Side-chain swaps in a minibinder against a DUF1659 protein

The target was a DUF1659 domain-containing protein from Lactobacillaceae.

Target sequence: MSKAWVKSNIAVTGVSEDGSEIKHSFNNLKEGLTEEKITTFTAILNTLLADKISETKLTTIETVTK

Starting binder sequence: SEELFERIIKRAEEKLDEGDGEIIVSLGEILLEIMSPEGMEEVLIIVFKSKLKKFKDAQKKGKEKEVKKYSSMIIFLLKQIIEEIVELPSSQ

Predicted complex (target, then binder):
Amino acid sequence: MSKAWVKSNIAVTGVSEDGSEIKHSFNNLKEGLTEEKITTFTAILNTLLADKISETKLTTIETVTK
Amino acid sequence: SEELFERIIKRAEEKLDEGDGEIIVSLGEILLEIMSPEGMEEVLIIVFKSKLKKFKDAQKKGKEKEVKKYSSMIIFLLKQIIEEIVELPSSQ
């Protein structure tokens, strides 16, 4: 039995500087994203865009074969 | 989305105009660590890594003309890279 990674994406939610809700998706991401890399990315985005991200979801799709 | 793409690029241009290239270097570096190489042209990745390094070196050495030149190149390359990862989110 083996597992094979297929794809990963990140979906973030939060508020912008003016209080508006934000929702963004980032696709075509690497296998094995660590919490550290995700947190670094979202911190950079928050600083650059002046957003306040409150939730980040990592979605990973894999196949399982015998 | 196109709106997210435009926000990122506009802010990056503003930061470079303010002389604050450090956040742009950090953005470029983390993108290279999190993006799947299969979703990007290999040449684009190689060129972006090269220009990002040259930009960092020019900043460190205080070479203002080179910083400005590489800033323009970085913005162009960021546009290409961010297009690969940003898609329109489904509105709810």

All structures and binding effects described here came from calculation, not from measurement.

The first variant combined the binder swaps Ile30Met and Met35Gln and was computed to be unfavorable relative to the starting design, the initial reference. Met30, in helix 2, lay against target Thr40, Phe41 and Ile44 as isoleucine had, while loop residue 35 still only grazed the target. Binder Leu31 and Glu33 gained contacts and Pro37 lost its contact with target Lys30. These shifts did not explain the result, and neither swap could be blamed alone.

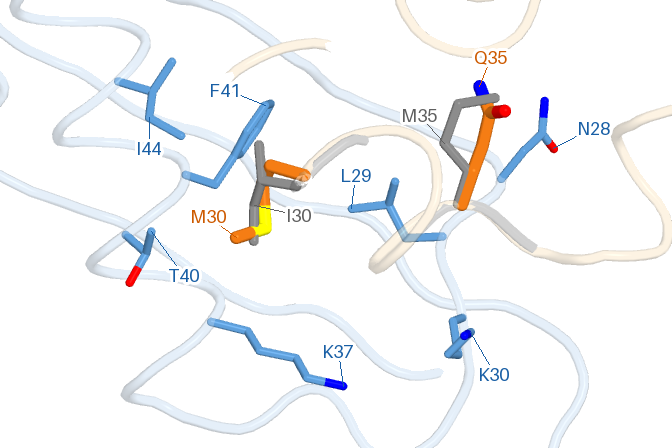
Ile30Met and Met35Gln, with old side chains in gray, new ones in orange, and target residues including Asn28, Thr40, Phe41 and Ile44 in blue. Throughout, dashed lines are the polar contacts of just the one model drawn; a bond that most other predictions lack is treated as absent in the text.

With Met35Tyr, the modelled interface improved. Methionine had only brushed target Asn28, Leu29 and Lys30, whereas tyrosine rested against Asn28. Binder Leu32 and Ile85 also gained backbone hydrogen bonds to target Lys30 and Asn27, respectively. The broad, rigid ring may have helped seat the binder against this target loop. This variant became the reference.

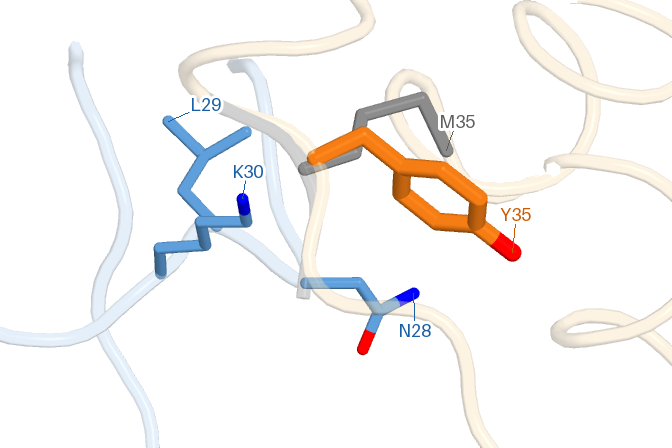
Met35Tyr beside target Asn28, Leu29 and Lys30.

Ile34Leu was disfavored by the calculation. At the end of helix 2, isoleucine had nestled among target Leu29, Leu33 and Phe41. Leucine kept the backbone hydrogen bond with target Lys30 but lost Leu29, and binder Ser36 lost its backbone bond with target Asn28. Since the two side chains are equal in size, the position of the branch probably mattered.

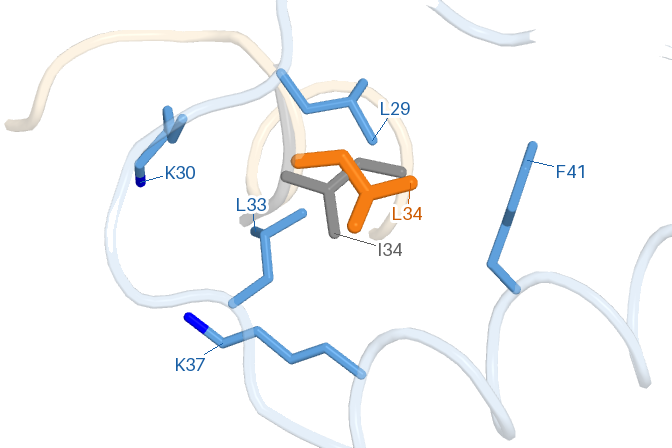
Ile34Leu among target Leu29, Lys30, Leu33 and Phe41.

The Ser36Tyr variant was expected to be a weaker binder than the reference. In the loop after helix 2, tyrosine retained serine's backbone hydrogen bond with target Asn28 and its contacts with Leu29 and Lys30, and also reached Trp5. Binder Ile85, however, lost touch with target Leu29. The bulky ring may have disturbed nearby packing more than its added reach was worth.

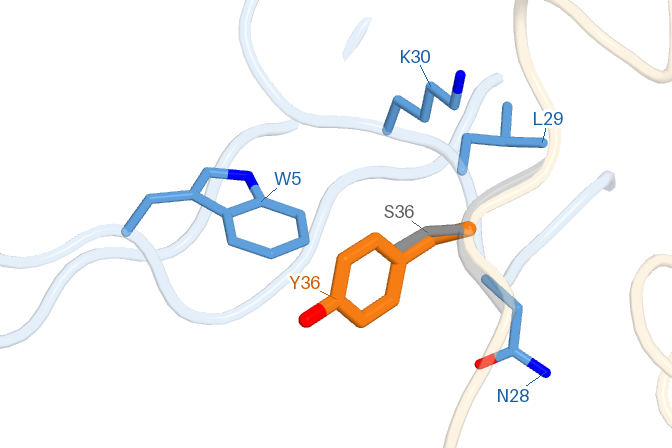
Ser36Tyr with target Trp5, Asn28, Leu29 and Lys30.

Leu27Arg was computed to be strongly unfavorable. Leucine, in helix 2, had leaned on Ile44 in the target's helix. The variant could not be placed reliably on the target, so its new contacts were unknown. A long, charged side chain was plausibly a poor match for this nonpolar surface.

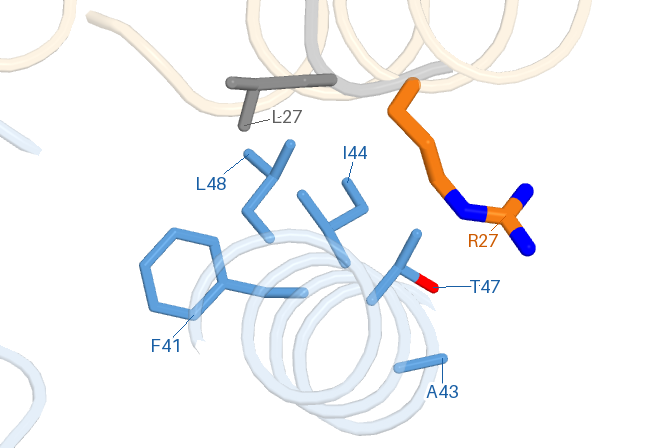
Leu27Arg near target Phe41, Ile44, Thr47 and Leu48.

The modelled interface deteriorated sharply with Ile34Ala. Alanine still met target Leu33 and kept the backbone bond with Lys30, but no longer reached Leu29 or Phe41. The backbone bonds from binder Leu32 and Ser36 to the target loop also disappeared. A lone methyl group apparently left too much of this hydrophobic site unfilled.

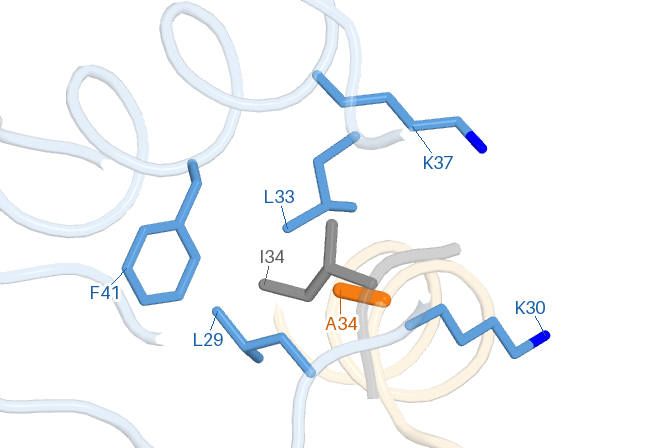
Ile34Ala with target Leu29, Leu33 and Phe41.

Tyr35Phe and Ile85His, made together, were expected to reduce affinity. Lacking the hydroxyl, residue 35 moved from target Asn28 to Phe26 and Leu29. Residue 85, in helix 4, did the reverse, leaving Phe26 and Leu29 for Asn28 while keeping its backbone pairing with target Asn27. The more polar histidine may have been a poorer cover for those nonpolar residues, but the effects of the two swaps could not be separated.

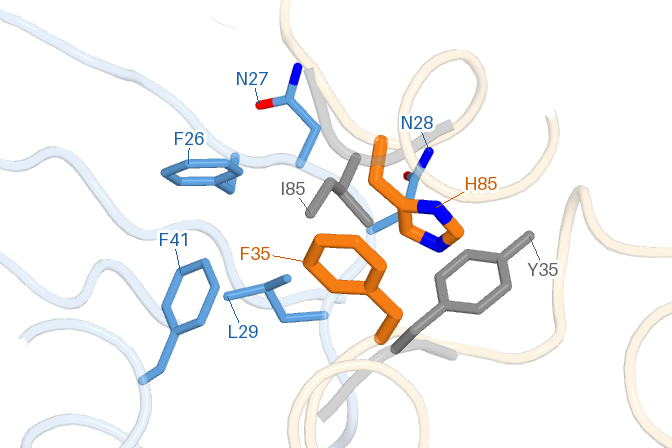
Tyr35Phe and Ile85His around target Phe26, Asn27, Asn28 and Leu29.

The calculation heavily disfavored Ile30Asp. In the reference, isoleucine spanned Lys37, Thr40, Phe41 and Ile44 along the target's helix. Aspartate reached only Thr40 and Phe41, and binder Ile23 also came away from target Ile44. A carboxylate is costly to strip of water, and this largely nonpolar site probably offered little in return.

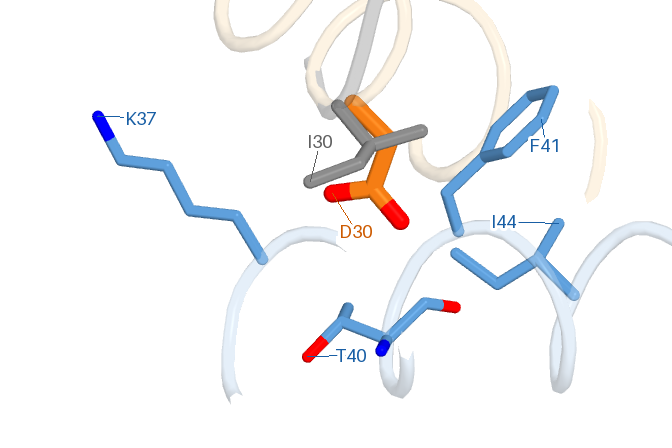
Ile30Asp facing target Lys37, Thr40, Phe41 and Ile44.

Ser26Gly was computed to be unfavorable. Serine, in helix 2, had sat against target Ile44, which glycine hardly reached, and no other contact changed. The cost may have come from losing that modest packing, from glycine's tendency to loosen a helix, or from both.

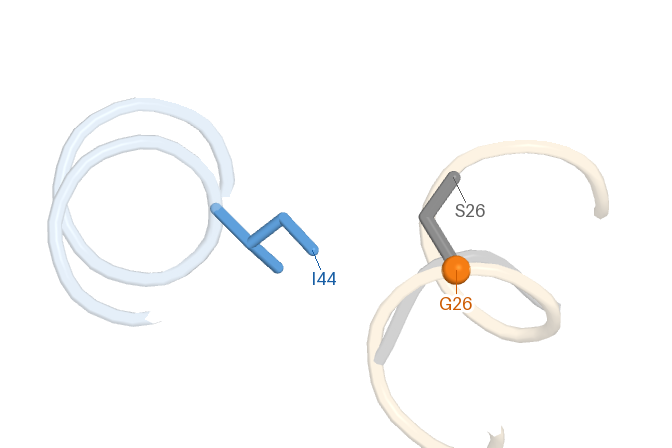
Ser26Gly next to target Ile44.

Ile30Glu was expected to give a much weaker binder. Glutamate lost isoleucine's contact with target Lys37 but kept Thr40, Phe41 and, unlike aspartate, Ile44. The extra length did not rescue the acidic side chain, which suggested that the main trouble in both variants was a negative charge against a hydrophobic face.

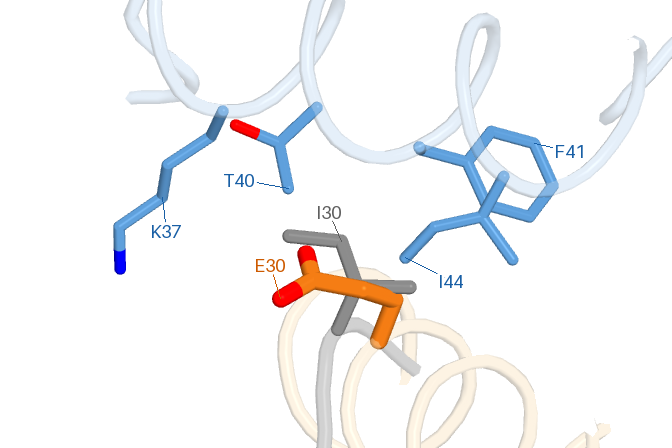
Ile30Glu alongside target Lys37, Thr40, Phe41 and Ile44.

The pair Leu4Ile and Ser36Asn was favored by the calculation. Ile4, in helix 1, touched His24 and Phe26 on a target strand, just as leucine had. Asn36 preserved serine's backbone bond with target Asn28 and its contacts with Leu29 and Lys30. The unchanged contacts left the gain unexplained, and neither swap could take sole credit. Both joined Tyr35 in the new reference.

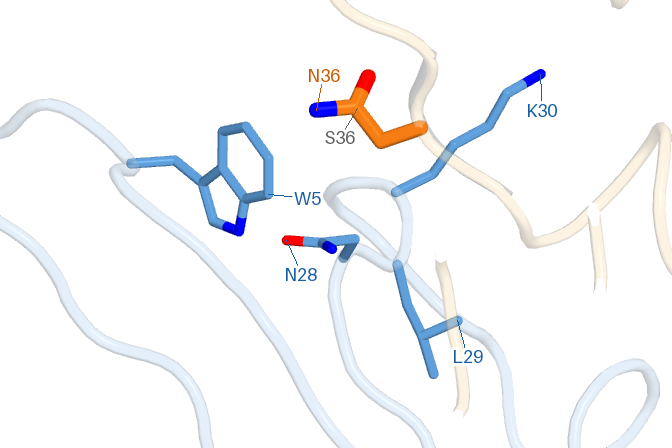
Ser36Asn with target Trp5, Asn28, Leu29 and Lys30.

Glu33Asp was computed to be about neutral, and the reference kept Glu33. This helix 2 glutamate had lain against target Lys37 and formed a salt bridge with it. The shorter aspartate kept the contact without the bridge, suggesting that the bridge itself contributed little as long as an acidic residue stayed nearby.

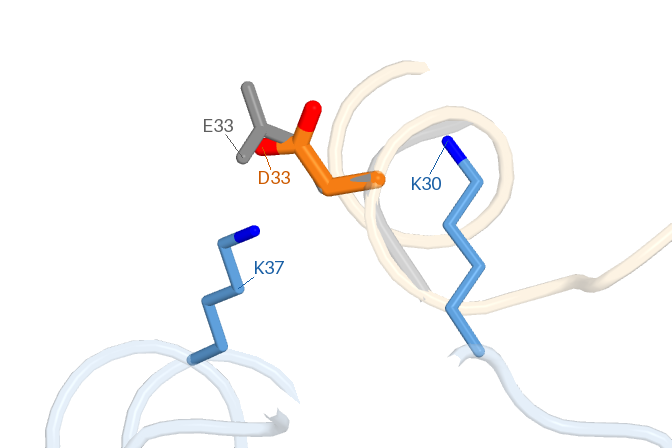
Glu33Asp near target Lys30 and Lys37.

With Val86Phe, the modelled interface deteriorated. Valine, in helix 4, had touched only target Phe26, whereas phenylalanine spread over His24, Ser25 and Phe26. Binder Ile4 meanwhile lost target Phe26 and met Leu49 instead. The larger ring may have crowded Ile4 off a surface that the two positions had shared.

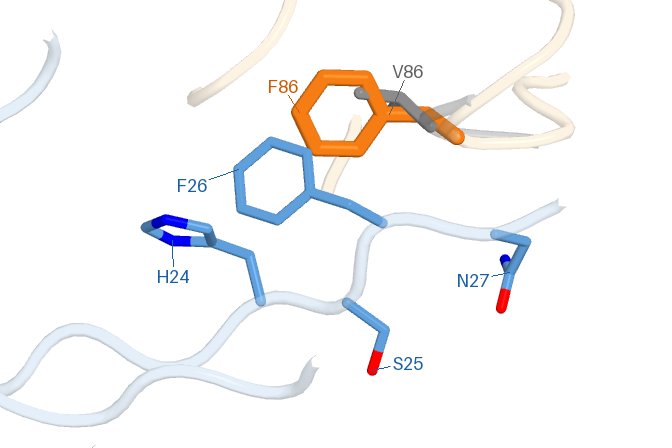
Val86Phe beside target His24, Ser25, Phe26 and Asn27.

Combining Glu33Arg with Glu87Phe was expected to reduce affinity greatly. Arg33 gave up the salt bridge with target Lys37 and only skimmed Lys30 and Lys37. Loop residue 87, previously at the fringe of target Asn27, found no lasting partner as phenylalanine. Binder Leu32 and Asn36 also lost their backbone bonds to the target. Repulsion between arginine and the lysines was a plausible cause, although a cost from Phe87 could not be excluded.

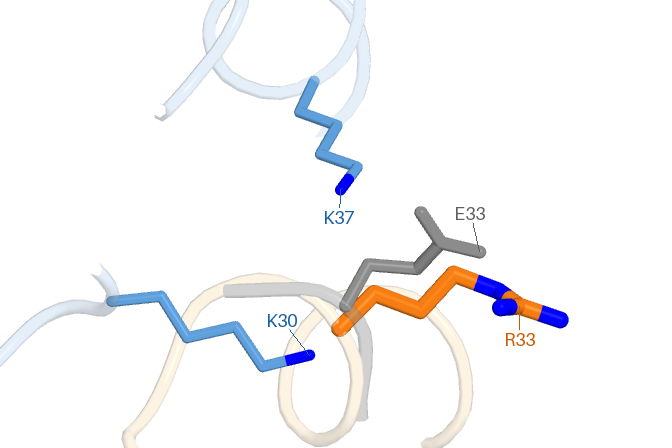
Glu33Arg with target Lys30 and Lys37.

Ile4Asp with Glu33Asp was strongly disfavored by the calculation. Asp4 stayed against target His24 and Phe26 and added hydrogen bonds to His24 and the Ser25 backbone, while Asp33 this time kept the salt bridge with target Lys37. Binder Arg7 lost its hydrogen bond to the backbone of target Leu49. Because Glu33Asp alone had been neutral, Ile4Asp was the likelier cause. Its new hydrogen bonds apparently could not repay the cost of placing a charge beside the Phe26 ring.

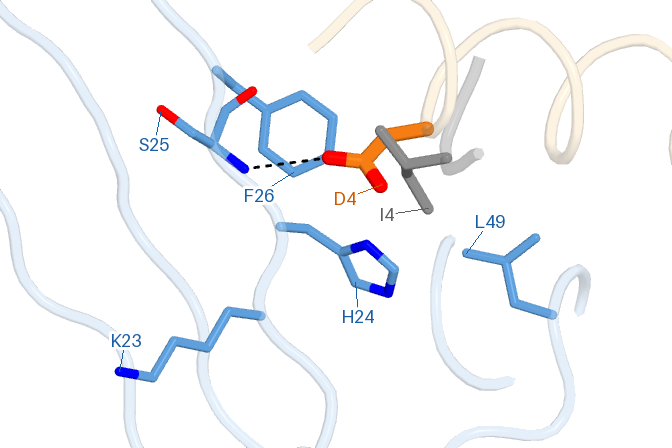
Ile4Asp near target His24, Ser25, Phe26 and Leu49.

The Tyr35Arg variant was expected to be a weaker binder. Tyrosine's close contact with target Asn28 gave way to glancing contact with Asn28, Leu29 and Lys30. Binder Leu32 lost its backbone bond to target Lys30, although Glu33 and Asn36 gained hydrogen bonds. Like the original methionine, flexible arginine seemed less able than tyrosine to settle against this loop.

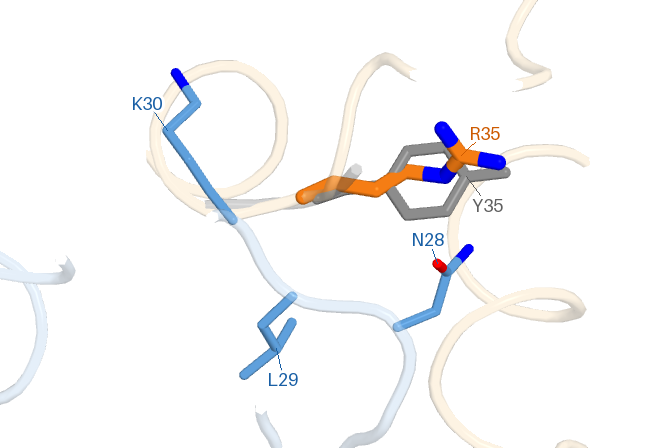
Tyr35Arg next to target Asn28, Leu29 and Lys30.

Ile34Tyr was computed to be highly unfavorable. Tyrosine kept target Leu33 and the backbone bond with Lys30, but lost Leu29 and Phe41 and lay against Lys37 instead. Binder Ser26 and Ile30 also lost some of their contact with the target's helix. The ring was probably too large for the hollow that isoleucine had filled.

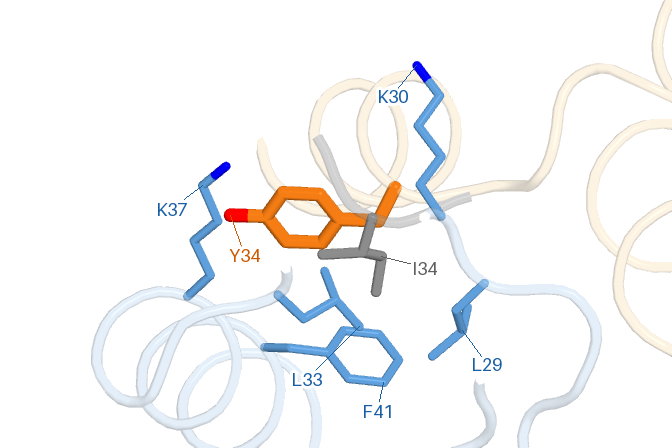
Ile34Tyr among target Leu29, Leu33, Lys37 and Phe41.

The best design overall carried Leu4Ile, Met35Tyr and Ser36Asn. It was expected to be a much stronger binder than the starting design, and its interface was predicted with confidence.

Final binder sequence: SEEIFERIIKRAEEKLDEGDGEIIVSLGEILLEIYNPEGMEEVLIIVFKSKLKKFKDAQKKGKEKEVKKYSSMIIFLLKQIIEEIVELPSSQ

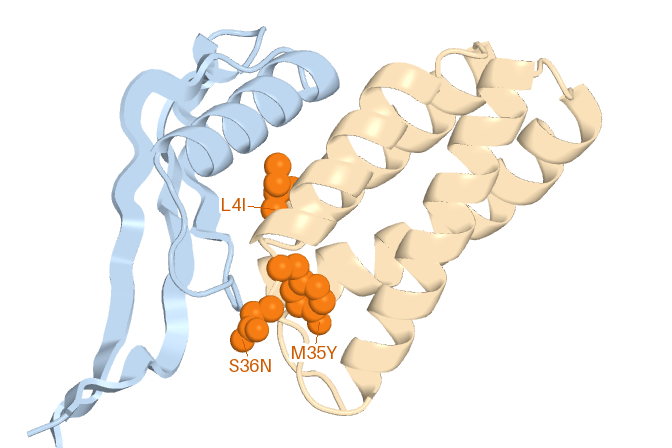
The final complex, with the target in pale blue, the binder in pale orange, and the side chains changed by Leu4Ile, Met35Tyr and Ser36Asn as orange spheres.

The predictions favored a binder that covered the target's helix around Phe41 and Ile44 with closely fitting aliphatic side chains, at binder Leu27, Ile30 and Ile34. Isoleucine at 34 was preferred to a smaller, a larger and a differently branched residue, each of which lost target Leu29. Around target Phe26, they favored compact, branched, nonpolar residues, as in binder Ile4, Ile85 and Val86. Binder Arg7, Ile8, Arg11 and Ile23 covered the region around target Leu48 and Leu49, but were never varied.

Along the target loop from Asn27 to Lys30, which was held largely through backbone hydrogen bonds, the favored design had tyrosine at binder position 35 and asparagine at 36, the latter tested only together with Ile4. Either acidic residue served at binder position 33, opposite target Lys37. The predictions argued against arginine at 27, acidic residues at 30 and probably at 4, glycine at 26, long flexible side chains at 35, bulky rings at 36 and 86, and possibly a positive charge at 33.